The target is a DUF4404 domain-containing protein.

Target sequence: MQESINSVIDTVTSQLDDSPMKDLLSSALKSCADERMSELEMLLMAKKQGQLSEDEFQLELDRERLLVEAEMLTWQIAAKADVQKVVNKTFHALAKTIL

Starting nanobody (VHH), numbered sequentially along the chain: EVQLVESGGGLVQPGRSLTLSCAASGFTVSDYFMGWYRQAPGKQRELVAAIYSGKIIYADSVKGRFTISRDNAKNSIYLQMNSLRPEDTALYYCARGEVIDGETTFVWGQGTQVTVSS

Modelled complex:
Amino acid sequence: MQESINSVIDTVTSQLDDSPMKDLLSSALKSCADERMSELEMLLMAKKQGQLSEDEFQLELDRERLLVEAEMLTWQIAAKADVQKVVNKTFHALAKTIL
Amino acid sequence: EVQLVESGGGLVQPGRSLTLSCAASGFTVSDYFMGWYRQAPGKQRELVAAIYSGKIIYADSVKGRFTISRDNAKNSIYLQMNSLRPEDTALYYCARGEVIDGETTFVWGQGTQVTVSS
Repeated sequence: MQESINSVIDTVTSQLDDSPMKDLLSSALKSCADERMSELEMLLMAKKQGQLSEDEFQLELDRERLLVEAEMLTWQIAAKADVQKVVNKTFHALAKTIL
Repeated sequence: EVQLVESGGGLVQPGRSLTLSCAASGFTVSDYFMGWYRQAPGKQRELVAAIYSGKIIYADSVKGRFTISRDNAKNSIYLQMNSLRPEDTALYYCARGEVIDGETTFVWGQGTQVTVSS
């Protein structure tokens, strides 16, 4: 079963309390992930097709997570801890959905 | 002291355009996250568009139809709304956001009503 990256973002951010910050974090995360969409899709496909070991996949996914986190922080829209929490949960969920 | 005043709302037919304005006083708009939110009856307030430091975000539902802009000389932000749909009917709020003590804090205007109907 394939799940879109935006669907994962929606699922993760839906777990936050309703607030103006929730929509902002969701939209910013989608924007940042969209800039990386080709790389993320290729990485997920490579893992699905057996072209990466679990360790190689986790390393590459962690690099993408850090790039998204850094871009999110340039927005200065939320405290670092809130940004890290949402980004970490999203990438953790992405790692799970390909299996 | 800090004030946001929205204007430009009204009743329009589907497919038409409106431009919303938000005049800010008591602070400089280019120093802050600025955005447009909307709230339809019975729904939660939702992000429409935001601008900060040369970066712009749009909600999926308005991407390609709405454009946010900033005029630093007039200390104002704008929302150009094209191809309006009945679903765009809402009270539109201008917002300023910032992080204070680890929390995101918003300042809101009173809102301007946009109604899209035949």

All structures and binding effects described here are computed predictions, not experimental measurements.

In terms of predicted binding, I56V/T104V is a step backward from the starting design, our first template. In CDR3, Thr104 rests against target Met21 and hydrogen-bonds to the backbone of target Ile77, while Ile56 in CDR2 only grazes target Trp75. The variant cannot be placed reliably. Valine has threonine's shape without its hydroxyl, so a lost hydrogen bond is a plausible cause.

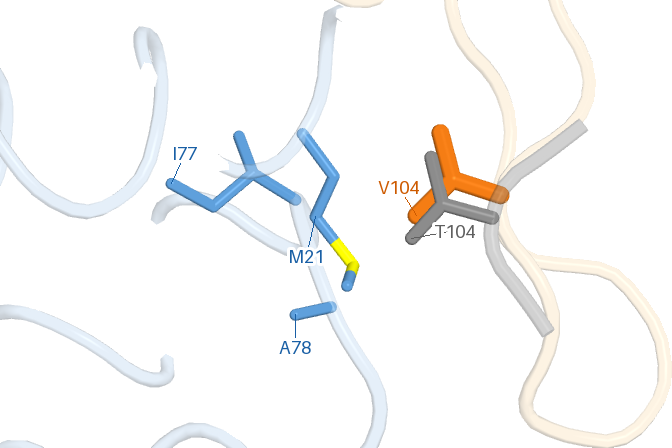
T104V beside target Met21, Ile77 and Ala78, with the old side chain gray, the new one orange and target residues blue. Each close-up shows one of several predicted models, with close polar atoms joined by dashes; a bond that most other predictions lack is treated as absent in the text.

Within the binder, I57V/T104V decreases predicted affinity. Ile57 in CDR2 lies against target Ser27, Ala28 and Trp75, a surface that the shorter valine may cover less well. With no dependable model, and the Thr104 hydroxyl also gone, neither edit can be singled out.

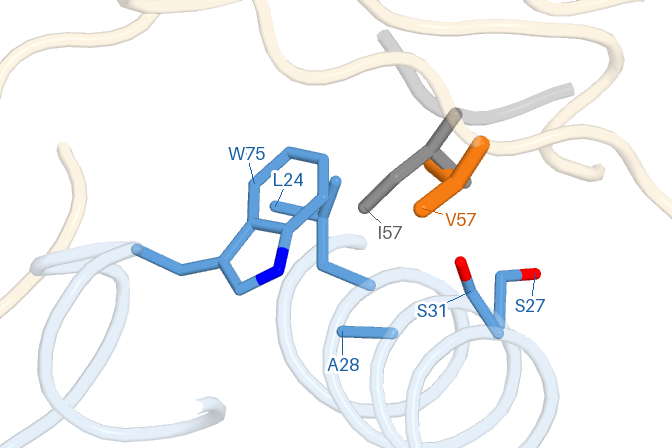
I57V beside target Ser27, Ala28 and Trp75.

The Y52F/I56L change seems to do nothing to predicted binding, and the template stays. In CDR2, Phe52 keeps tyrosine's packing against target Trp75 and Gln76 but loses the hydrogen bond to Gln76, suggesting that this bond is dispensable. Leu56 remains at the edge of the interface.

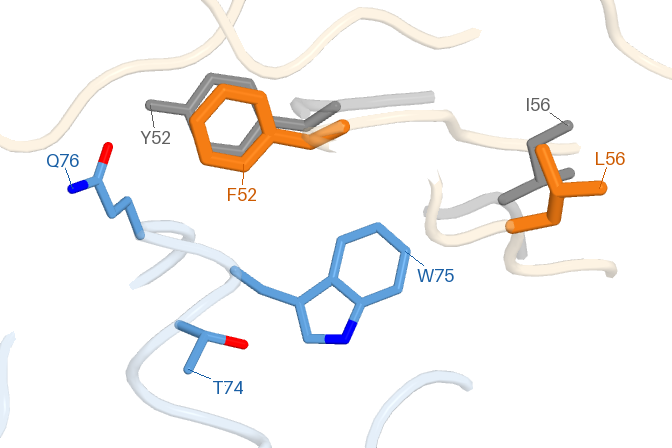
Y52F/I56L near target Trp75 and Gln76.

For predicted binding, I56M/I57R is a large step backward. No reliable complex emerges. Since binder position 56 is peripheral, the likelier cause is a long, charged arginine where Ile57 meets the nonpolar surfaces of target Ala28 and Trp75.

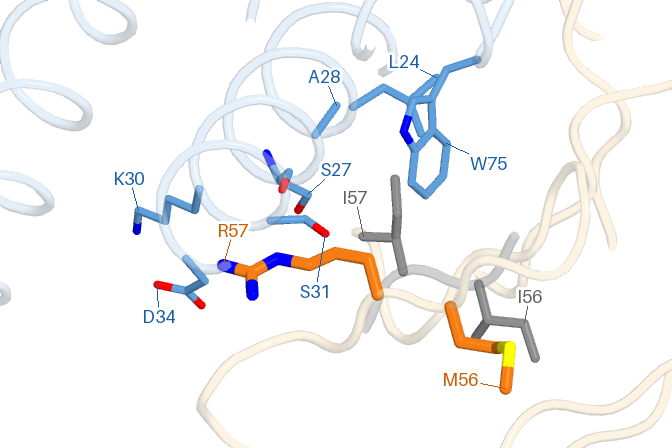
I56M/I57R near target Ser27, Ala28, Ser31 and Trp75.

The A50G/F106L change lowers the binder's expected affinity. Ala50 has no steady target contact, whereas Phe106 in CDR3 leans on target Pro20. Aromatic rings pair well with proline, so leucine may be a poorer partner, and glycine may loosen CDR2. The variant's placement is too uncertain to decide.

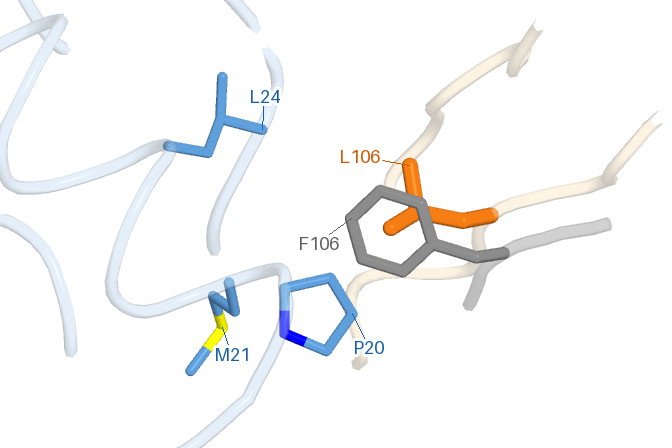
F106L beside target Pro20, Met21 and Leu24.

The T104I/F106Y change seems to hurt badly in the prediction. Isoleucine cannot make threonine's side-chain hydrogen bond to target Ile77, and tyrosine adds a hydroxyl to the ring that meets nonpolar target Pro20. Either could matter, but there is no trustworthy structure to consult.

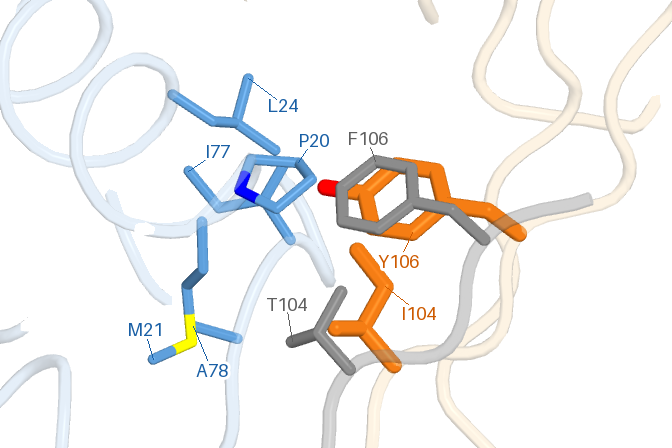
T104I/F106Y near target Pro20, Met21 and Ile77.

In modelled binding, K55A/T104P falls far behind the template and yields no convincing complex. Lys55 in CDR2 forms a salt bridge with target Glu71, hydrogen-bonds to target Thr74 and lies along target Trp75. Alanine can make neither polar contact, while proline removes the Thr104 hydroxyl and constrains CDR3, so both edits may contribute.

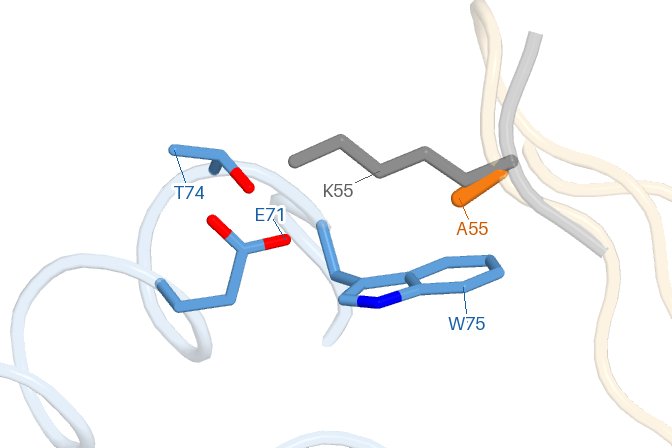
K55A, laid onto the template's pose, beside target Glu71, Thr74 and Trp75.

Within the binder, F33R/G102S reduces computed affinity. Phe33 in CDR1 sits against a hydrophobic patch of target Leu24, Trp75 and Ile77, whereas Gly102 in CDR3 merely brushes target Ala79 and Asp82. The new contacts are uncertain, but that patch probably accommodates a charge poorly.

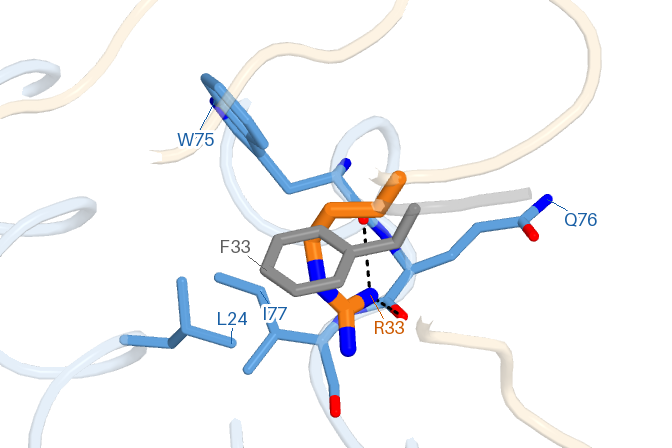
F33R beside target Leu24, Trp75 and Ile77.

The I57T/F106I change seems to hurt predicted binding. Threonine offers less nonpolar surface to target Ala28 and Trp75, and isoleucine removes an aromatic face from target Pro20. Both explanations rest on chemistry alone, since the variant has no well-defined placement.

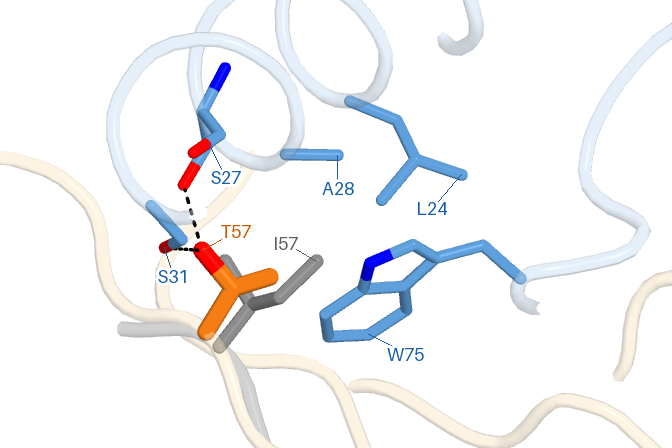
I57T beside target Ser27, Ala28 and Trp75.

In terms of predicted binding, K55R/I56T is neither a gain nor a loss, and it is not kept. Arg55 preserves the salt bridge to target Glu71 and the packing against target Trp75, though not the hydrogen bond to target Thr74. Thr56 skims that tryptophan much as isoleucine does.

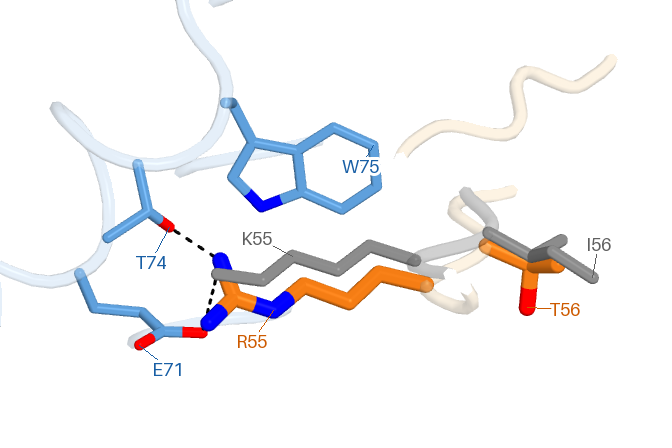
K55R/I56T near target Glu71, Thr74 and Trp75.

The V99G/T104V change decreases the binder's modelled affinity and leaves its position unresolved. Glycine removes the CDR3 side chain that touches target Ala78, and valine again removes the Thr104 hydroxyl. Every step replacing Thr104 has fared worse, though always alongside another edit.

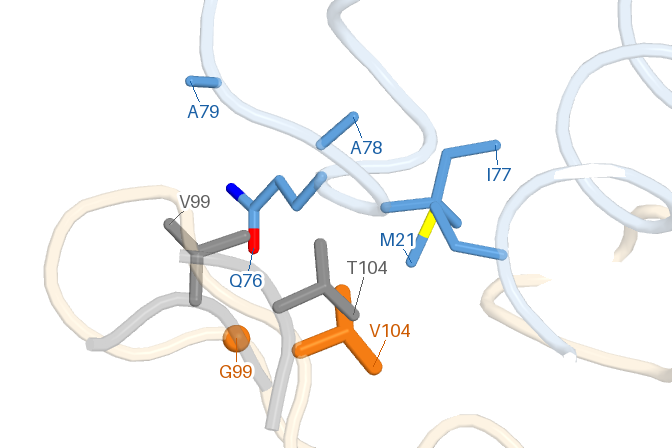
V99G/T104V near target Met21, Ile77 and Ala78.

The F33L/I56T change seems to help predicted binding greatly, and this variant becomes the template. Of phenylalanine's partners, target Leu24, Trp75 and Ile77, Leu33 keeps only Leu24 in this model, while binder Phe106 gains contact with target Met21. Thr56 remains peripheral and also appears in an earlier neutral step. Perhaps the smaller, still hydrophobic leucine lets the surfaces settle together, although no variant isolates it.

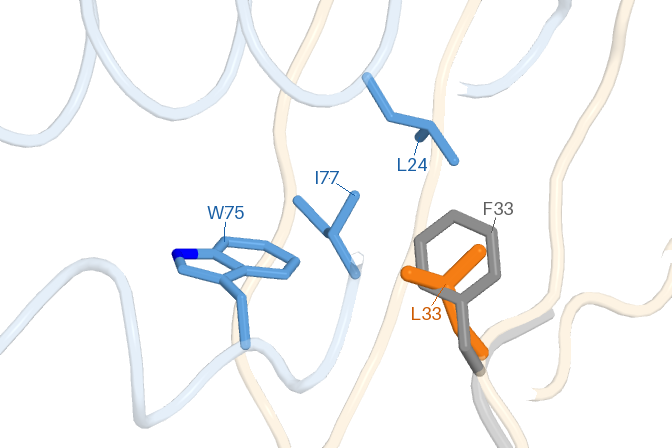
F33L beside target Leu24, Trp75 and Ile77.

In terms of predicted binding, Y32F/Y52R improves on the template, and both edits are carried forward. Like tyrosine, Arg52 lies against target Trp75 and Gln76 and hydrogen-bonds to the latter. Position 32 in CDR1 has no steady contact before or after, and framework Gln44 loses its hydrogen bond to target Asp18. These contacts do not explain the gain.

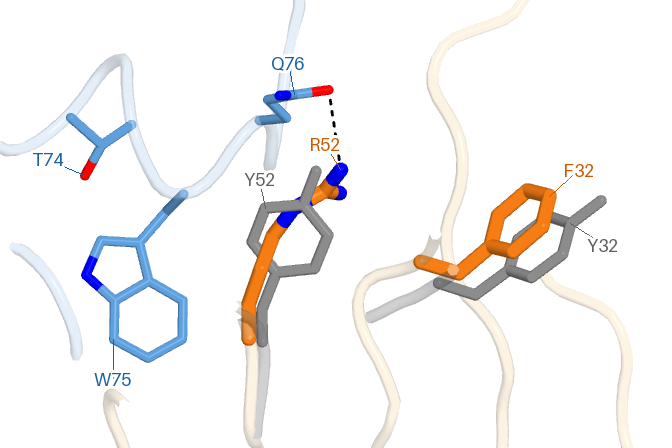
Y32F/Y52R with target Thr74, Trp75 and Gln76.

Within the binder, R52L/K55R lowers expected affinity. Leu52 still touches target Trp75 but loses both packing and hydrogen bonding with target Gln76. Arg55 keeps lysine's contacts and adds a bond to the backbone of target Thr74, and binder Gln44 regains its bond to target Asp18. Losing Gln76 altogether may outweigh these additions.

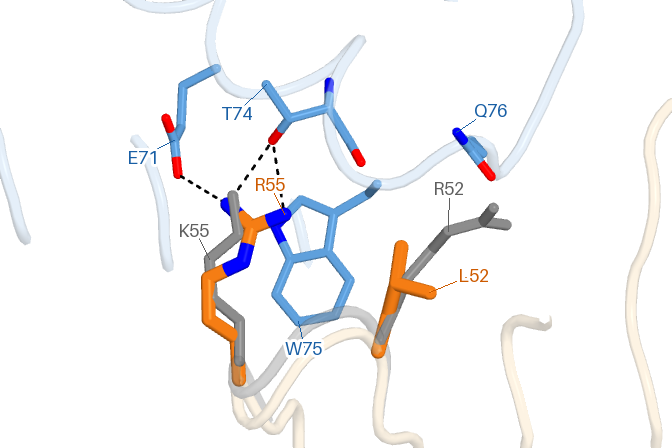
R52L/K55R near target Glu71, Thr74, Trp75 and Gln76.

The I51S/K55H change seems to hurt in the prediction, even though binder Gln44 again bonds to target Asp18. His55 stays against target Trp75 but loses the links to target Glu71 and Thr74, probably because it is shorter than lysine and mostly uncharged. Ser51 in CDR2 gives up a faint contact with the same tryptophan.

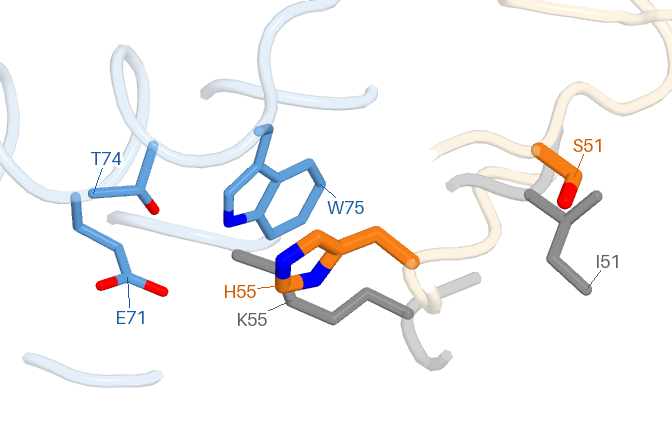
I51S/K55H with target Glu71, Thr74 and Trp75.

For computed binding, R52L/G97T is an improvement, and both edits join the template. Here Leu52 packs against both target Trp75 and Gln76, without arginine's hydrogen bond. Thr97 in CDR3 lightly touches target Leu24 and Ile77, where glycine has no steady contact. Binder Tyr37 loses its bond to the backbone of target Pro20, and binder Phe106 leaves target Met21. Because R52L fares worse when paired with K55R, Thr97 may help by filling space, though keeping Lys55 could also matter.

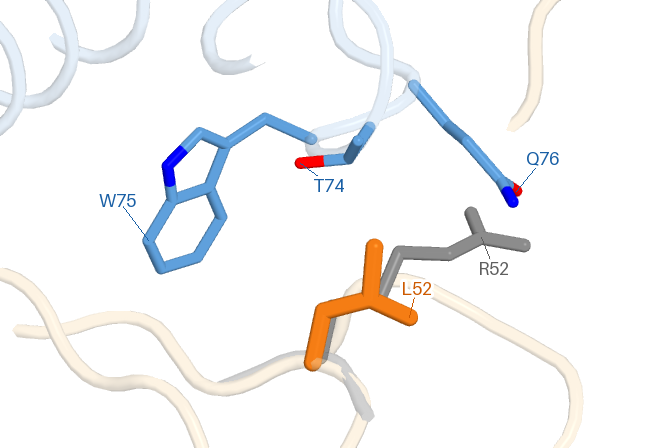
R52L beside target Thr74, Trp75 and Gln76.

The L52V/Y58F change sharply decreases the binder's predicted affinity. Val52 reaches target Trp75 but no longer Gln76, and binder Leu33 loses a contact with target Ile77 that it has in the current template. Position 58 in CDR2 only grazes target Ser27 with either ring, so valine's shorter reach is the likelier cause.

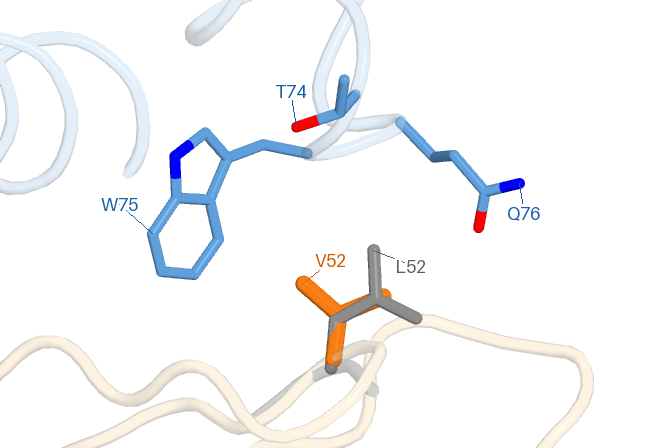
L52V beside target Thr74, Trp75 and Gln76.

The I51V/T56S change seems to make no difference to modelled binding, so the template stands. Both positions have only glancing contact with target Trp75 before and after, which may be why modest trimming is tolerated. Binder Val99 gains contact with target Ala79 without evident benefit.

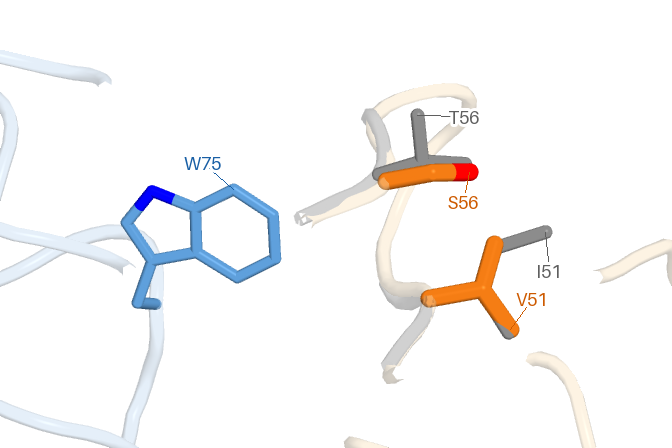
I51V/T56S near target Trp75.

In terms of predicted binding, L52W/K55R is a step backward. Both new side chains keep the existing contacts and add hydrogen bonds to the backbone of target Thr74, yet binder Leu33 loses target Ile77. The bulky tryptophan may shift nearby packing at a cost that extra hydrogen bonds do not repay.

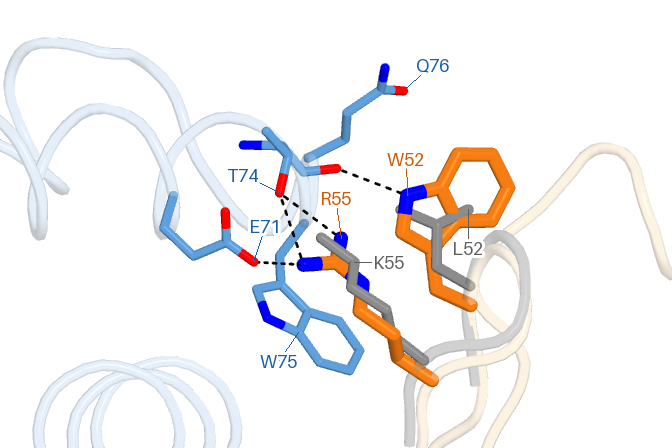
L52W/K55R near target Glu71, Thr74, Trp75 and Gln76.

The best design carries Y32F/F33L/Y52L/I56T/G97T. It has a confidently modelled interface and is predicted to bind far better than the starting nanobody.

Final sequence: EVQLVESGGGLVQPGRSLTLSCAASGFTVSDFLMGWYRQAPGKQRELVAAILSGKTIYADSVKGRFTISRDNAKNSIYLQMNSLRPEDTALYYCARTEVIDGETTFVWGQGTQVTVSS

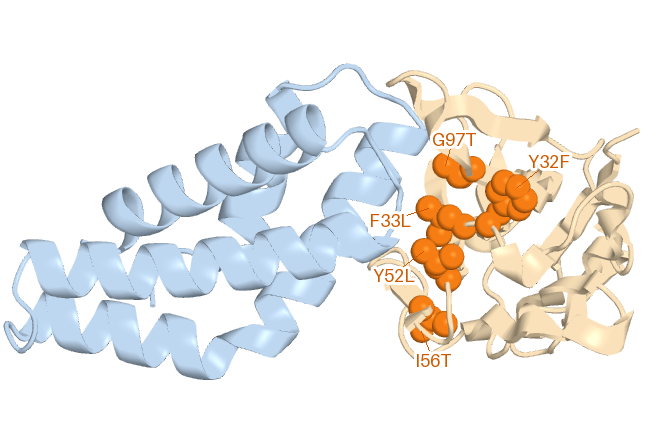
The final complex, with the target pale blue, the binder pale orange and side chains that differ from the start as orange spheres.

The predictions favor a binder that covers two neighboring hydrophobic areas of this target. Binder Leu33, Leu52, Lys55 and Ile57 surround target Trp75, with Leu33 also reaching target Leu24 and Ile77. Binder Tyr37, Phe106 and Trp108 gather around target Pro20. Polar anchors join binder Lys55 to target Glu71 and Thr74, and binder Thr104 to the backbone of target Ile77. Framework Leu47 and Asp60 add links to target Asp23 and Lys30 respectively, though no step tests them.

Because the edits come in pairs, preferences at single binder positions are inferences. The predictions favor leucine at 33, isoleucine at 57, phenylalanine at 106, threonine at 104 and perhaps 97, and a long, positive side chain at 55, preferably lysine. Position 52 appears to need enough reach to touch both target Trp75 and Gln76, without tryptophan's bulk, while 56 is fairly tolerant. The predictions disfavor arginine at 33 or 57, shortening Ile57 or Val99, and removing the charge at 55 or the hydroxyl at 104. Overall, they appear to reward well-fitted hydrophobic packing around the existing polar anchors more than added hydrogen bonds.